Target, a thioesterase from Salinicoccus (possibly just one domain of it): METIKTENGVVIEYPAGCGNAPRKFFLVEAVAAVLEKDGPFLEGAVTEEAQLPEIPGDIEKITMNSIITHGKDAAMECTLHFQSRASLEAGIFVTFKSAGKNVIRRVNIFRKAAE

Starting nanobody, numbered sequentially rather than by an antibody scheme: QVQLVESGGGLVQAGGSLRLSCTASGRTDIIDAMAWFRQAPGKEREFLATVTWRYDMTYYMDSVKGRFTISRDKGKNTVYLQMDSLKPEDTAVYYCTAIDYLDIDKGYWGQGTQVTVSS

Predicted structure:
Amino acid sequence: METIKTENGVVIEYPAGCGNAPRKFFLVEAVAAVLEKDGPFLEGAVTEEAQLPEIPGDIEKITMNSIITHGKDAAMECTLHFQSRASLEAGIFVTFKSAGKNVIRRVNIFRKAAE
Amino acid sequence: QVQLVESGGGLVQAGGSLRLSCTASGRTDIIDAMAWFRQAPGKEREFLATVTWRYDMTYYMDSVKGRFTISRDKGKNTVYLQMDSLKPEDTAVYYCTAIDYLDIDKGYWGQGTQVTVSS
Repeated sequence: METIKTENGVVIEYPAGCGNAPRKFFLVEAVAAVLEKDGPFLEGAVTEEAQLPEIPGDIEKITMNSIITHGKDAAMECTLHFQSRASLEAGIFVTFKSAGKNVIRRVNIFRKAAE
Repeated sequence: QVQLVESGGGLVQAGGSLRLSCTASGRTDIIDAMAWFRQAPGKEREFLATVTWRYDMTYYMDSVKGRFTISRDKGKNTVYLQMDSLKPEDTAVYYCTAIDYLDIDKGYWGQGTQVTVSS
């Protein structure tokens, strides 16, 4: 696992070797942008109809356990770690507008209750 | 548009080091990542390493991992490639490229800088 830290202090862990595909690095940076509420980045990277999810304000770390990309589609398996409550596992499915442009057209999130 | 200019190439003996630089100008606000490629005579262009602009995430091909280090200076719109433990097979023209996430099919490339490693 490699790590980055957002400007507002959230740690993002991601799989080593993601840099072999620019789209995977884009997805890591998109997660960071969502956590930071980086309007300028998101305005260019996400269509208006995509409807990004509301993000809990008490996340301290996200572990991106896997990132899979194929054509216009991507999926990420993530664990969300909170300051004072149980972790949450989520599957995040992304559809891009095209294979050649990193513009997100759809996000669909499936969440698993903490055990 | 983006213009890229590589520098720092030259002749070096095996085991030696060189540091390449690539400075971007023009529409540098669209740059999300930069990368280094090389092309040896008679071979296809080979990807070597990349660095992202915002979070400084790096990736290296196995052929150069541990010997080459990519870095960037956002204030100077410059990416660097520190090349250590150079081998004759590292002889090539080295190219930098800039990546715009919104249009990854566009190629912004420098004209290249020659690196020659003598035995």

All the structures and binding outcomes here were predicted by computer, not measured.

## Round 1

The binder bearing R54H+Y101F+L102G+D105L was predicted to stick to the target far worse than the running best, at this point the starting design. In CDR2, Arg54 had formed salt bridges with the target's Glu36 and Asp38, which a mostly neutral histidine would replace poorly. In CDR3, Tyr101 had rested against target Phe26 and hydrogen-bonded to Glu29, while binder Leu102 and Asp105 only grazed the surface. The variant could not be placed reliably, and no single edit could be blamed.

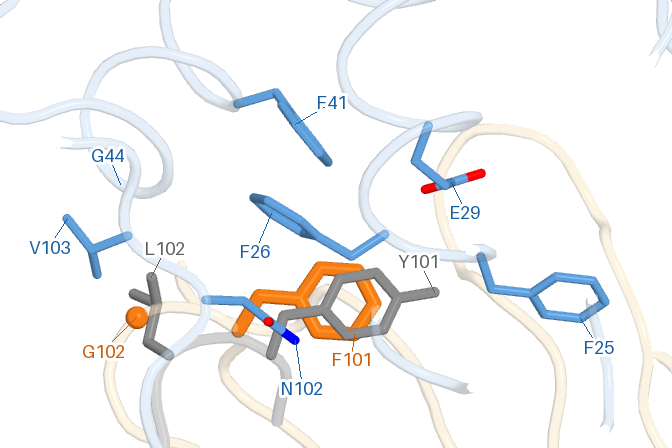
Y101F and L102G near target Phe26, Glu29 and Asn102, with old side chains in gray, new ones in orange and target residues in blue. These views use one predicted model apiece and draw its polar contacts as dashes; the discussion ignores those that don't recur across predictions.

## Round 2

In the Y55G+I99L+Y101W+I104L variant, the binder's predicted hold was much weaker, and its position on the target was uncertain. Tyr55 in CDR2 had covered target Ile4, Glu29 and Ala32 and hydrogen-bonded to Glu36, all of which glycine would give up. Tryptophan also needed more room at binder position 101, though the edits could not be judged separately.

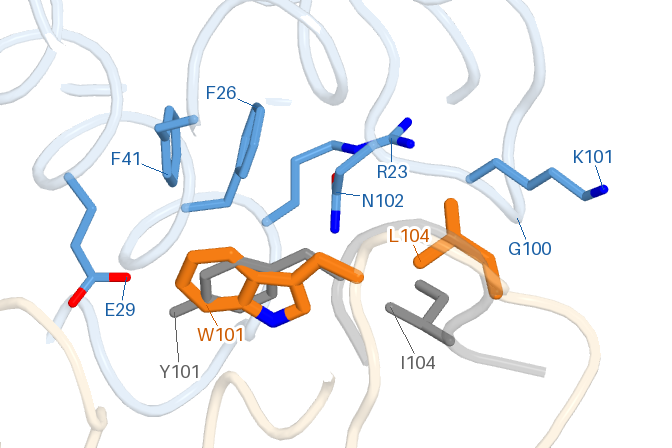
Y101W and I104L, laid onto the earlier design's pose, near target Phe26, Glu29 and Gly100.

## Round 3

Judged against the running best, the R54W variant's computed hold was far looser. No dependable pose emerged, but this time the edit stood alone. Tryptophan has no charge to offer target Glu36 and Asp38, so the likely reading was that this acidic patch needed a positive partner more than a large ring.

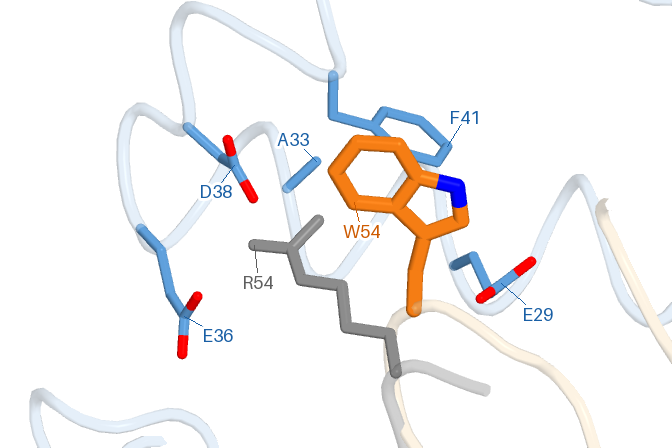
R54W beside target Glu36 and Asp38.

## Round 4

The Y59N mutant was expected to bind less avidly than the running best. The binder's Tyr59, in CDR2, had lain across target Gly17, Gly19, Asn20 and Phe25. Asparagine presumably lost that coverage without supplying enough in return, although the complex was too uncertain to show it.

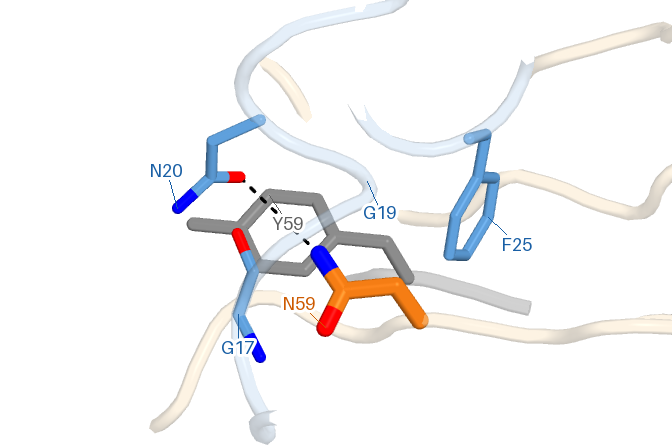
Y59N near target Gly17, Gly19, Asn20 and Phe25.

## Round 5

The binder bearing A33L+Y59D was predicted to stick about as well as the running best, and was not kept. Asp59 gave up the ring's contacts with target Asn20 and Phe25 but hydrogen-bonded to the backbone of Gly17, Cys18 and Gly19. A carboxylate suits the exposed NH groups of such a loop, which may be why it was tolerated where asparagine was not. Binder Phe47 now met target Asn20, and binder Thr50 met Gly19 and Phe25. Leu33, in CDR1, only brushed target Pro22.

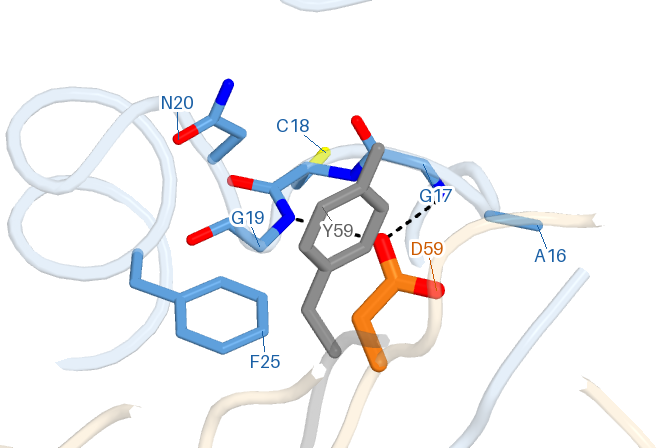
Y59D at the target's Gly17, Cys18 and Gly19.

## Round 6

In the T58W+Y59S+Y101M+D105Y variant, the modelled hold was much weaker, with no trustworthy pose. The edits removed the binder's rings from target Gly19 and Phe26 and added bulk at binder positions 58 and 105, which had hardly been in contact. Any of these could have contributed.

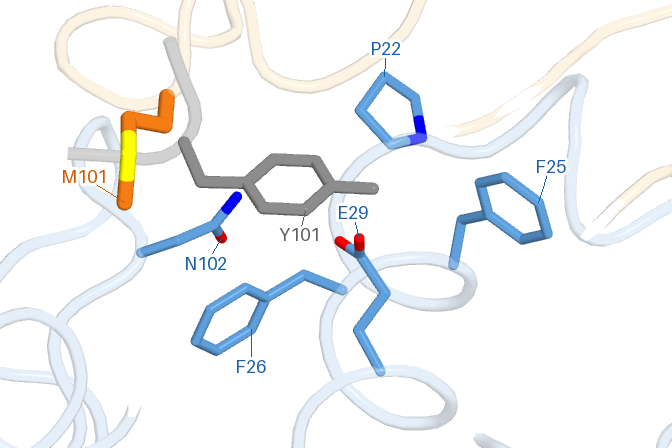
Y101M near target Phe25, Phe26 and Glu29.

## Round 7

Judged against the running best, the Y55F+Y59D+Y101F+I104L variant's predicted hold was firmer, and all four edits were carried forward. Phe55 kept the packing on target Ile4, Glu29 and Ala32 without the hydrogen bond to Glu36. Asp59 again engaged the target's glycine-rich loop, with binder Phe47 and Thr50 closing in as before.

Phe101 extended its contacts to target Pro22 and Phe25, and Leu104 reached Pro22 and Asn102 while keeping its backbone bond to Gly100. Binder positions 52 and 101 both lost hydrogen bonds to target Glu29. Broader nonpolar packing apparently made up for this, but no edit could claim the gain alone.

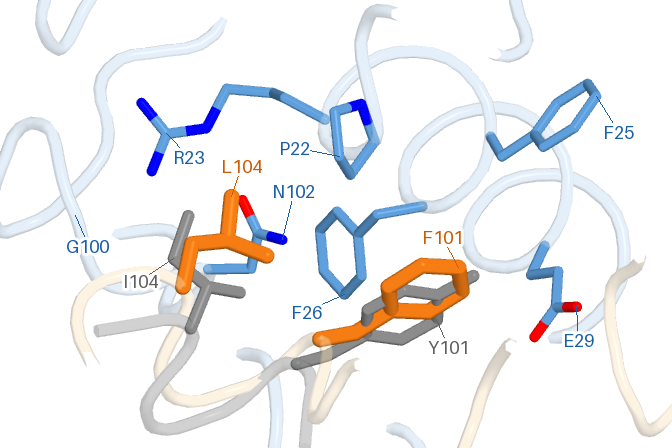
Y101F and I104L among target Pro22, Phe25, Phe26 and Gly100.

## Round 8

The R54P+I99V+F101Y+L102S mutant was expected to bind far less avidly than the running best, and had no reliable pose. Arg54 had by now been pairing with target Glu7 as well as Glu36 and Asp38. Proline removed that charge and would also constrain the CDR2 backbone. It was a plausible culprit, though the CDR3 edits, including the loss of binder Leu102 against target Ala45, may have mattered too.

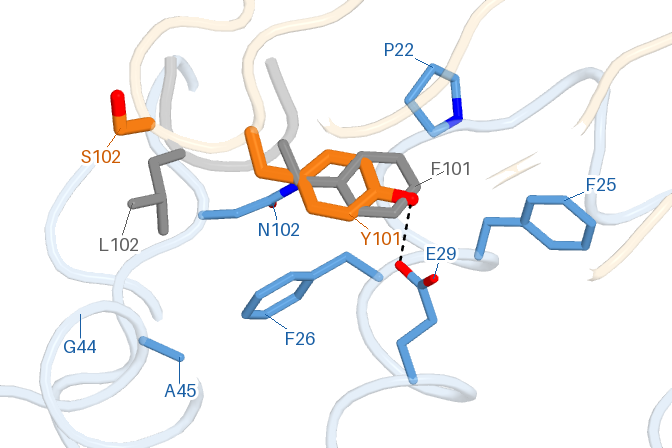
F101Y and L102S near target Phe25, Phe26 and Ala45.

## Round 9

The binder bearing I99L was predicted to stick worse than the running best. Ile99 in CDR3 had only skimmed target Pro22, whereas leucine packed against it, and binder Asp59 gained contact with target Phe25. These contacts did not explain the loss. Perhaps the beta-branched isoleucine supported the loop's shape better.

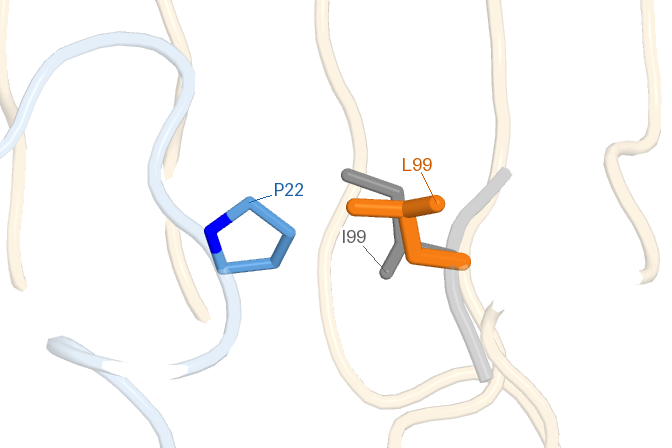
I99L beside target Pro22.

## Round 10

In the T50E+F55V variant, the computed hold was much weaker, and the binder could not be confidently positioned. Glutamate put a charge where Thr50 had touched target Gly19 and Phe25, close to the binder's own Asp59. Valine offered less surface than Phe55 to target Ile4 and Ala32. Either change might have been costly.

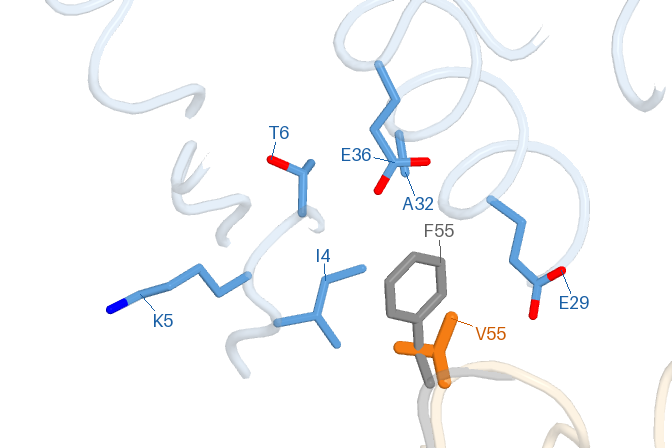
F55V, laid onto the earlier design's pose, near target Ile4, Glu29 and Ala32.

## Round 11

Judged against the running best, the A33L+L102A variant's predicted hold was firmer, and both edits were kept. Binder Ala33 had made no lasting contact, but leucine settled against target Pro22 and Phe25, a good nonpolar match. Binder Ala102 gave up target Ala45 and only lightly touched Gly100, Lys101 and Asn102.

The added packing was an appealing explanation, but A33L had brought no net gain alongside Y59D in round 5. Its value may have depended on its neighbors, or L102A may have done the work.

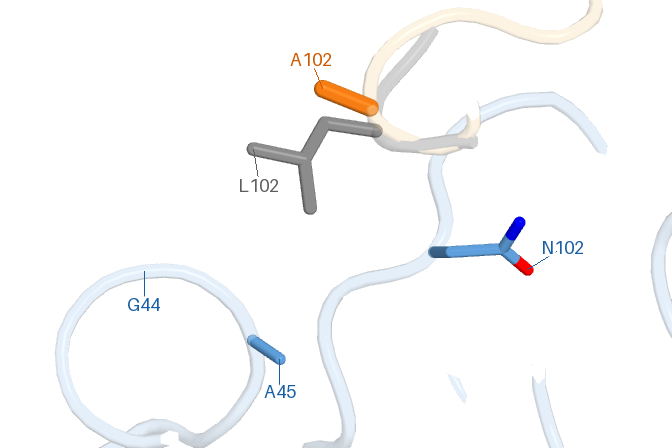
L102A near target Gly44, Ala45 and Asn102.

## Round 12

The D59G+F101Y mutant was expected to bind far less avidly than the running best. Gly59 lost the hydrogen bonds to the target's Gly17 to Gly19 backbone. Tyr101 regained its bond to target Glu29 but no longer packed on Pro22 or Phe25, and binder Leu33 also left Phe25. The restored bond, and relief of a like-charge approach between binder Asp32 and target Glu29, evidently did not cover the combined losses.

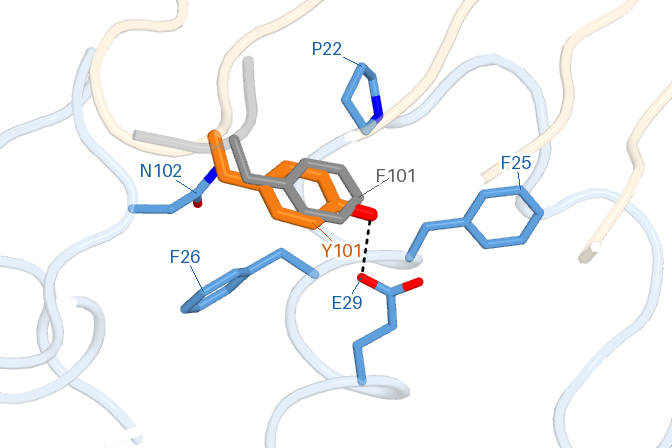
F101Y among target Pro22, Phe25, Phe26 and Glu29.

## Round 13

The binder bearing F55W+I99L was predicted to stick far worse than the running best. Trp55 kept the old contacts and added target Thr6 and Glu36, and Leu99 again pressed on target Pro22, but binder Leu33 lost target Phe25. The larger ring may have shifted the fit, although I99L had already been unfavorable alone. Touching more residues did not make a better design.

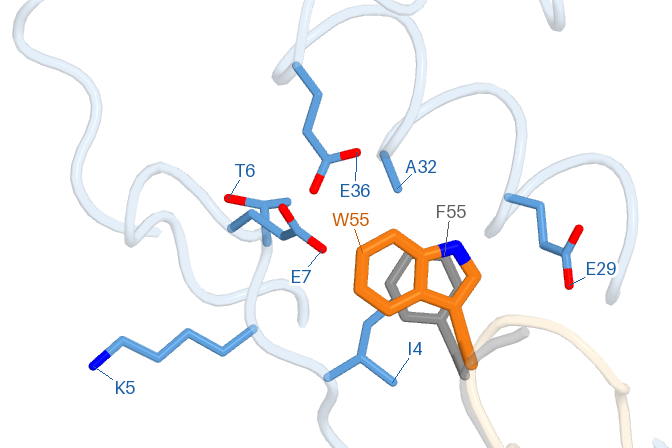
F55W near target Ile4, Thr6, Ala32 and Glu36.

## Round 14

In the T50F+R54N+D103W+D105N variant, the modelled hold was much weaker, with no credible pose. The edits removed the salt bridges from binder Arg54 to the acidic patch and from binder Asp103 to target Lys101. Phenylalanine may also have crowded the space Thr50 had filled beside target Gly19 and Phe25.

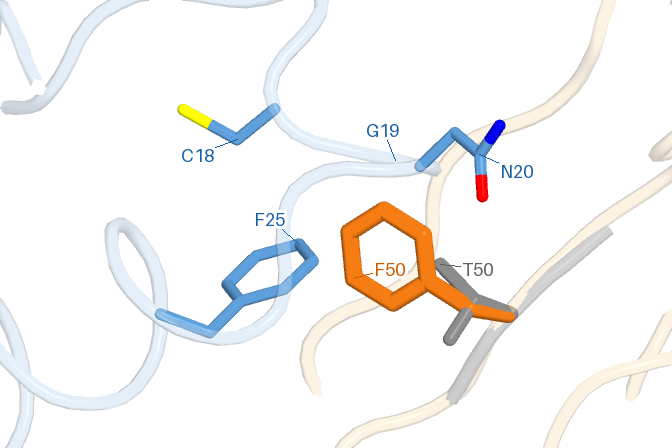
T50F, laid onto the earlier design's pose, near target Gly19 and Phe25.

## Round 15

Judged against the running best, the R54N+D59S+D103Q+L104F variant's computed hold was far looser, and its placement was unresolved. The charges at binder positions 54 and 103 were removed again, along with the carboxylate facing the target's glycine-rich loop. Neutral polar groups were probably poor substitutes, though the added bulk beside target Gly100 could also have hurt.

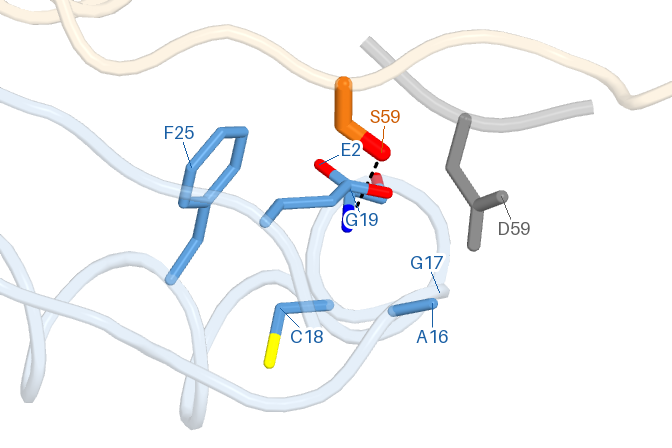
D59S near target Gly17, Cys18 and Gly19.

## Round 16

The M57V mutant was expected to bind far less avidly than the running best. Met57 in CDR2 had reached into a largely hydrophobic pocket formed by target Ile4, Tyr14, Phe25, Val28 and Glu29. No firm pose showed what valine did, but it was probably too short and branched to follow methionine's flexible chain.

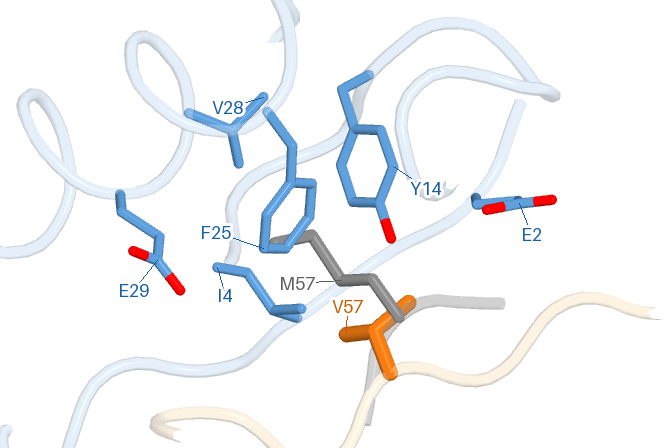
M57V among target Ile4, Tyr14, Phe25 and Val28.

## Round 17

The binder bearing F55R+D59H+F101K+L104T was predicted to stick far worse than the running best, and gave no convincing pose. Charged side chains replaced the rings on target Ile4 and Ala32 and on Phe25 and Phe26, while the binder also lost Asp59 and Leu104. Although target Glu29 lay near both new positive charges, the result suggested that they could not offset so much lost packing and hydrogen bonding.

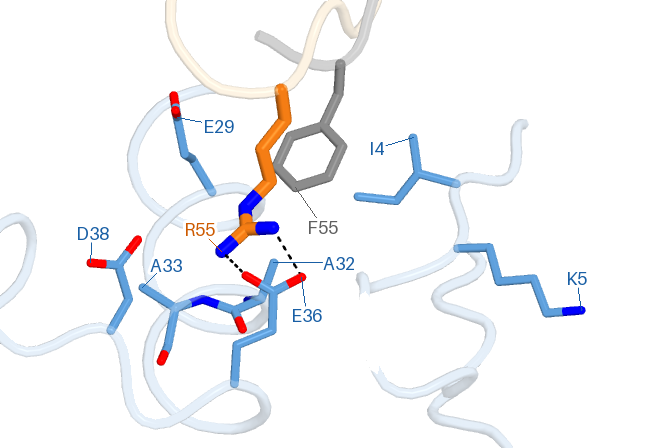
F55R near target Ile4, Glu29, Ala32 and Glu36.

## Round 18

In the G107R variant, the binder's predicted hold was stronger, and the edit was kept. Gly107 in CDR3 had made no consistent contact, whereas arginine reached target Asn20 and hydrogen-bonded to it. Binder Ile99 now packed on target Pro22, while binder Thr50 lost Gly19. The gain belonged to this edit, and plausibly came from the new bond and a slight resettling of the loop.

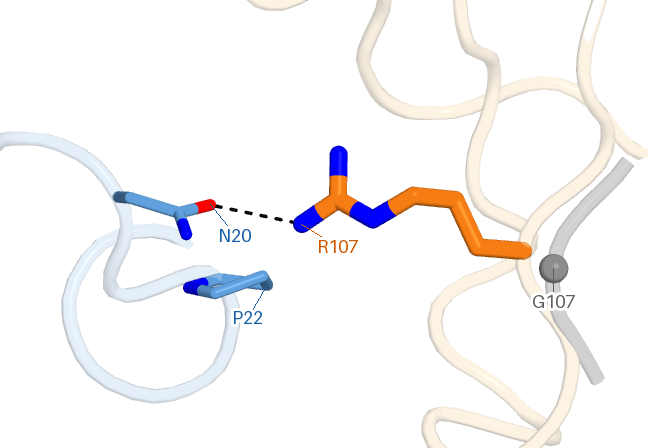
G107R near target Asn20 and Pro22.

## What this target wants

The overall best carried A33L+Y55F+Y59D+Y101F+L102A+I104L+G107R and was predicted to bind far better than the start, with a confidently modelled interface.

Its sequence: QVQLVESGGGLVQAGGSLRLSCTASGRTDIIDLMAWFRQAPGKEREFLATVTWRFDMTDYMDSVKGRFTISRDKGKNTVYLQMDSLKPEDTAVYYCTAIDFADLDKRYWGQGTQVTVSS

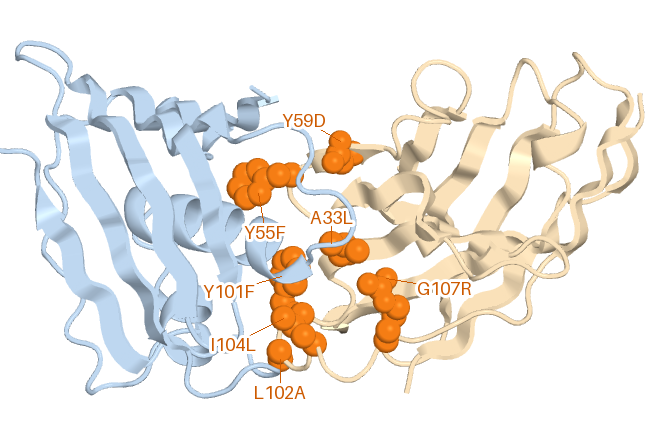
The final complex, with the target in pale blue, the binder in pale orange and side chains that differ from the start as orange spheres.

The predictions favored a nonpolar center over the target helix bearing Pro22, Phe25 and Phe26. The binder supplied Phe101, Leu33 and Ile99 there, with small threonines at 50 and 52. Its long, flexible Met57 filled the pocket by target Tyr14 and Val28, and its Phe55 covered Ile4 and Ala32.

Around that center, they favored well-matched polar groups: binder Arg54 for the acidic patch at target Glu7 and Glu36, Asp59 for the Gly17 to Gly19 backbone, and Arg107 for Asn20. Binder Leu104 packed beside target Gly100 and bonded to its backbone, and binder Asp103 paired with Lys101, though neither position was tested alone.

The clearest things to avoid, each from a single edit, were R54W, M57V, Y59N and I99L. Combinations that removed Arg54, stripped the ring from binder position 55 or 101, or enlarged either to tryptophan also fared badly, with less certain blame. The predictions favored side chains of the right shape and charge over ones that simply touched more of the target.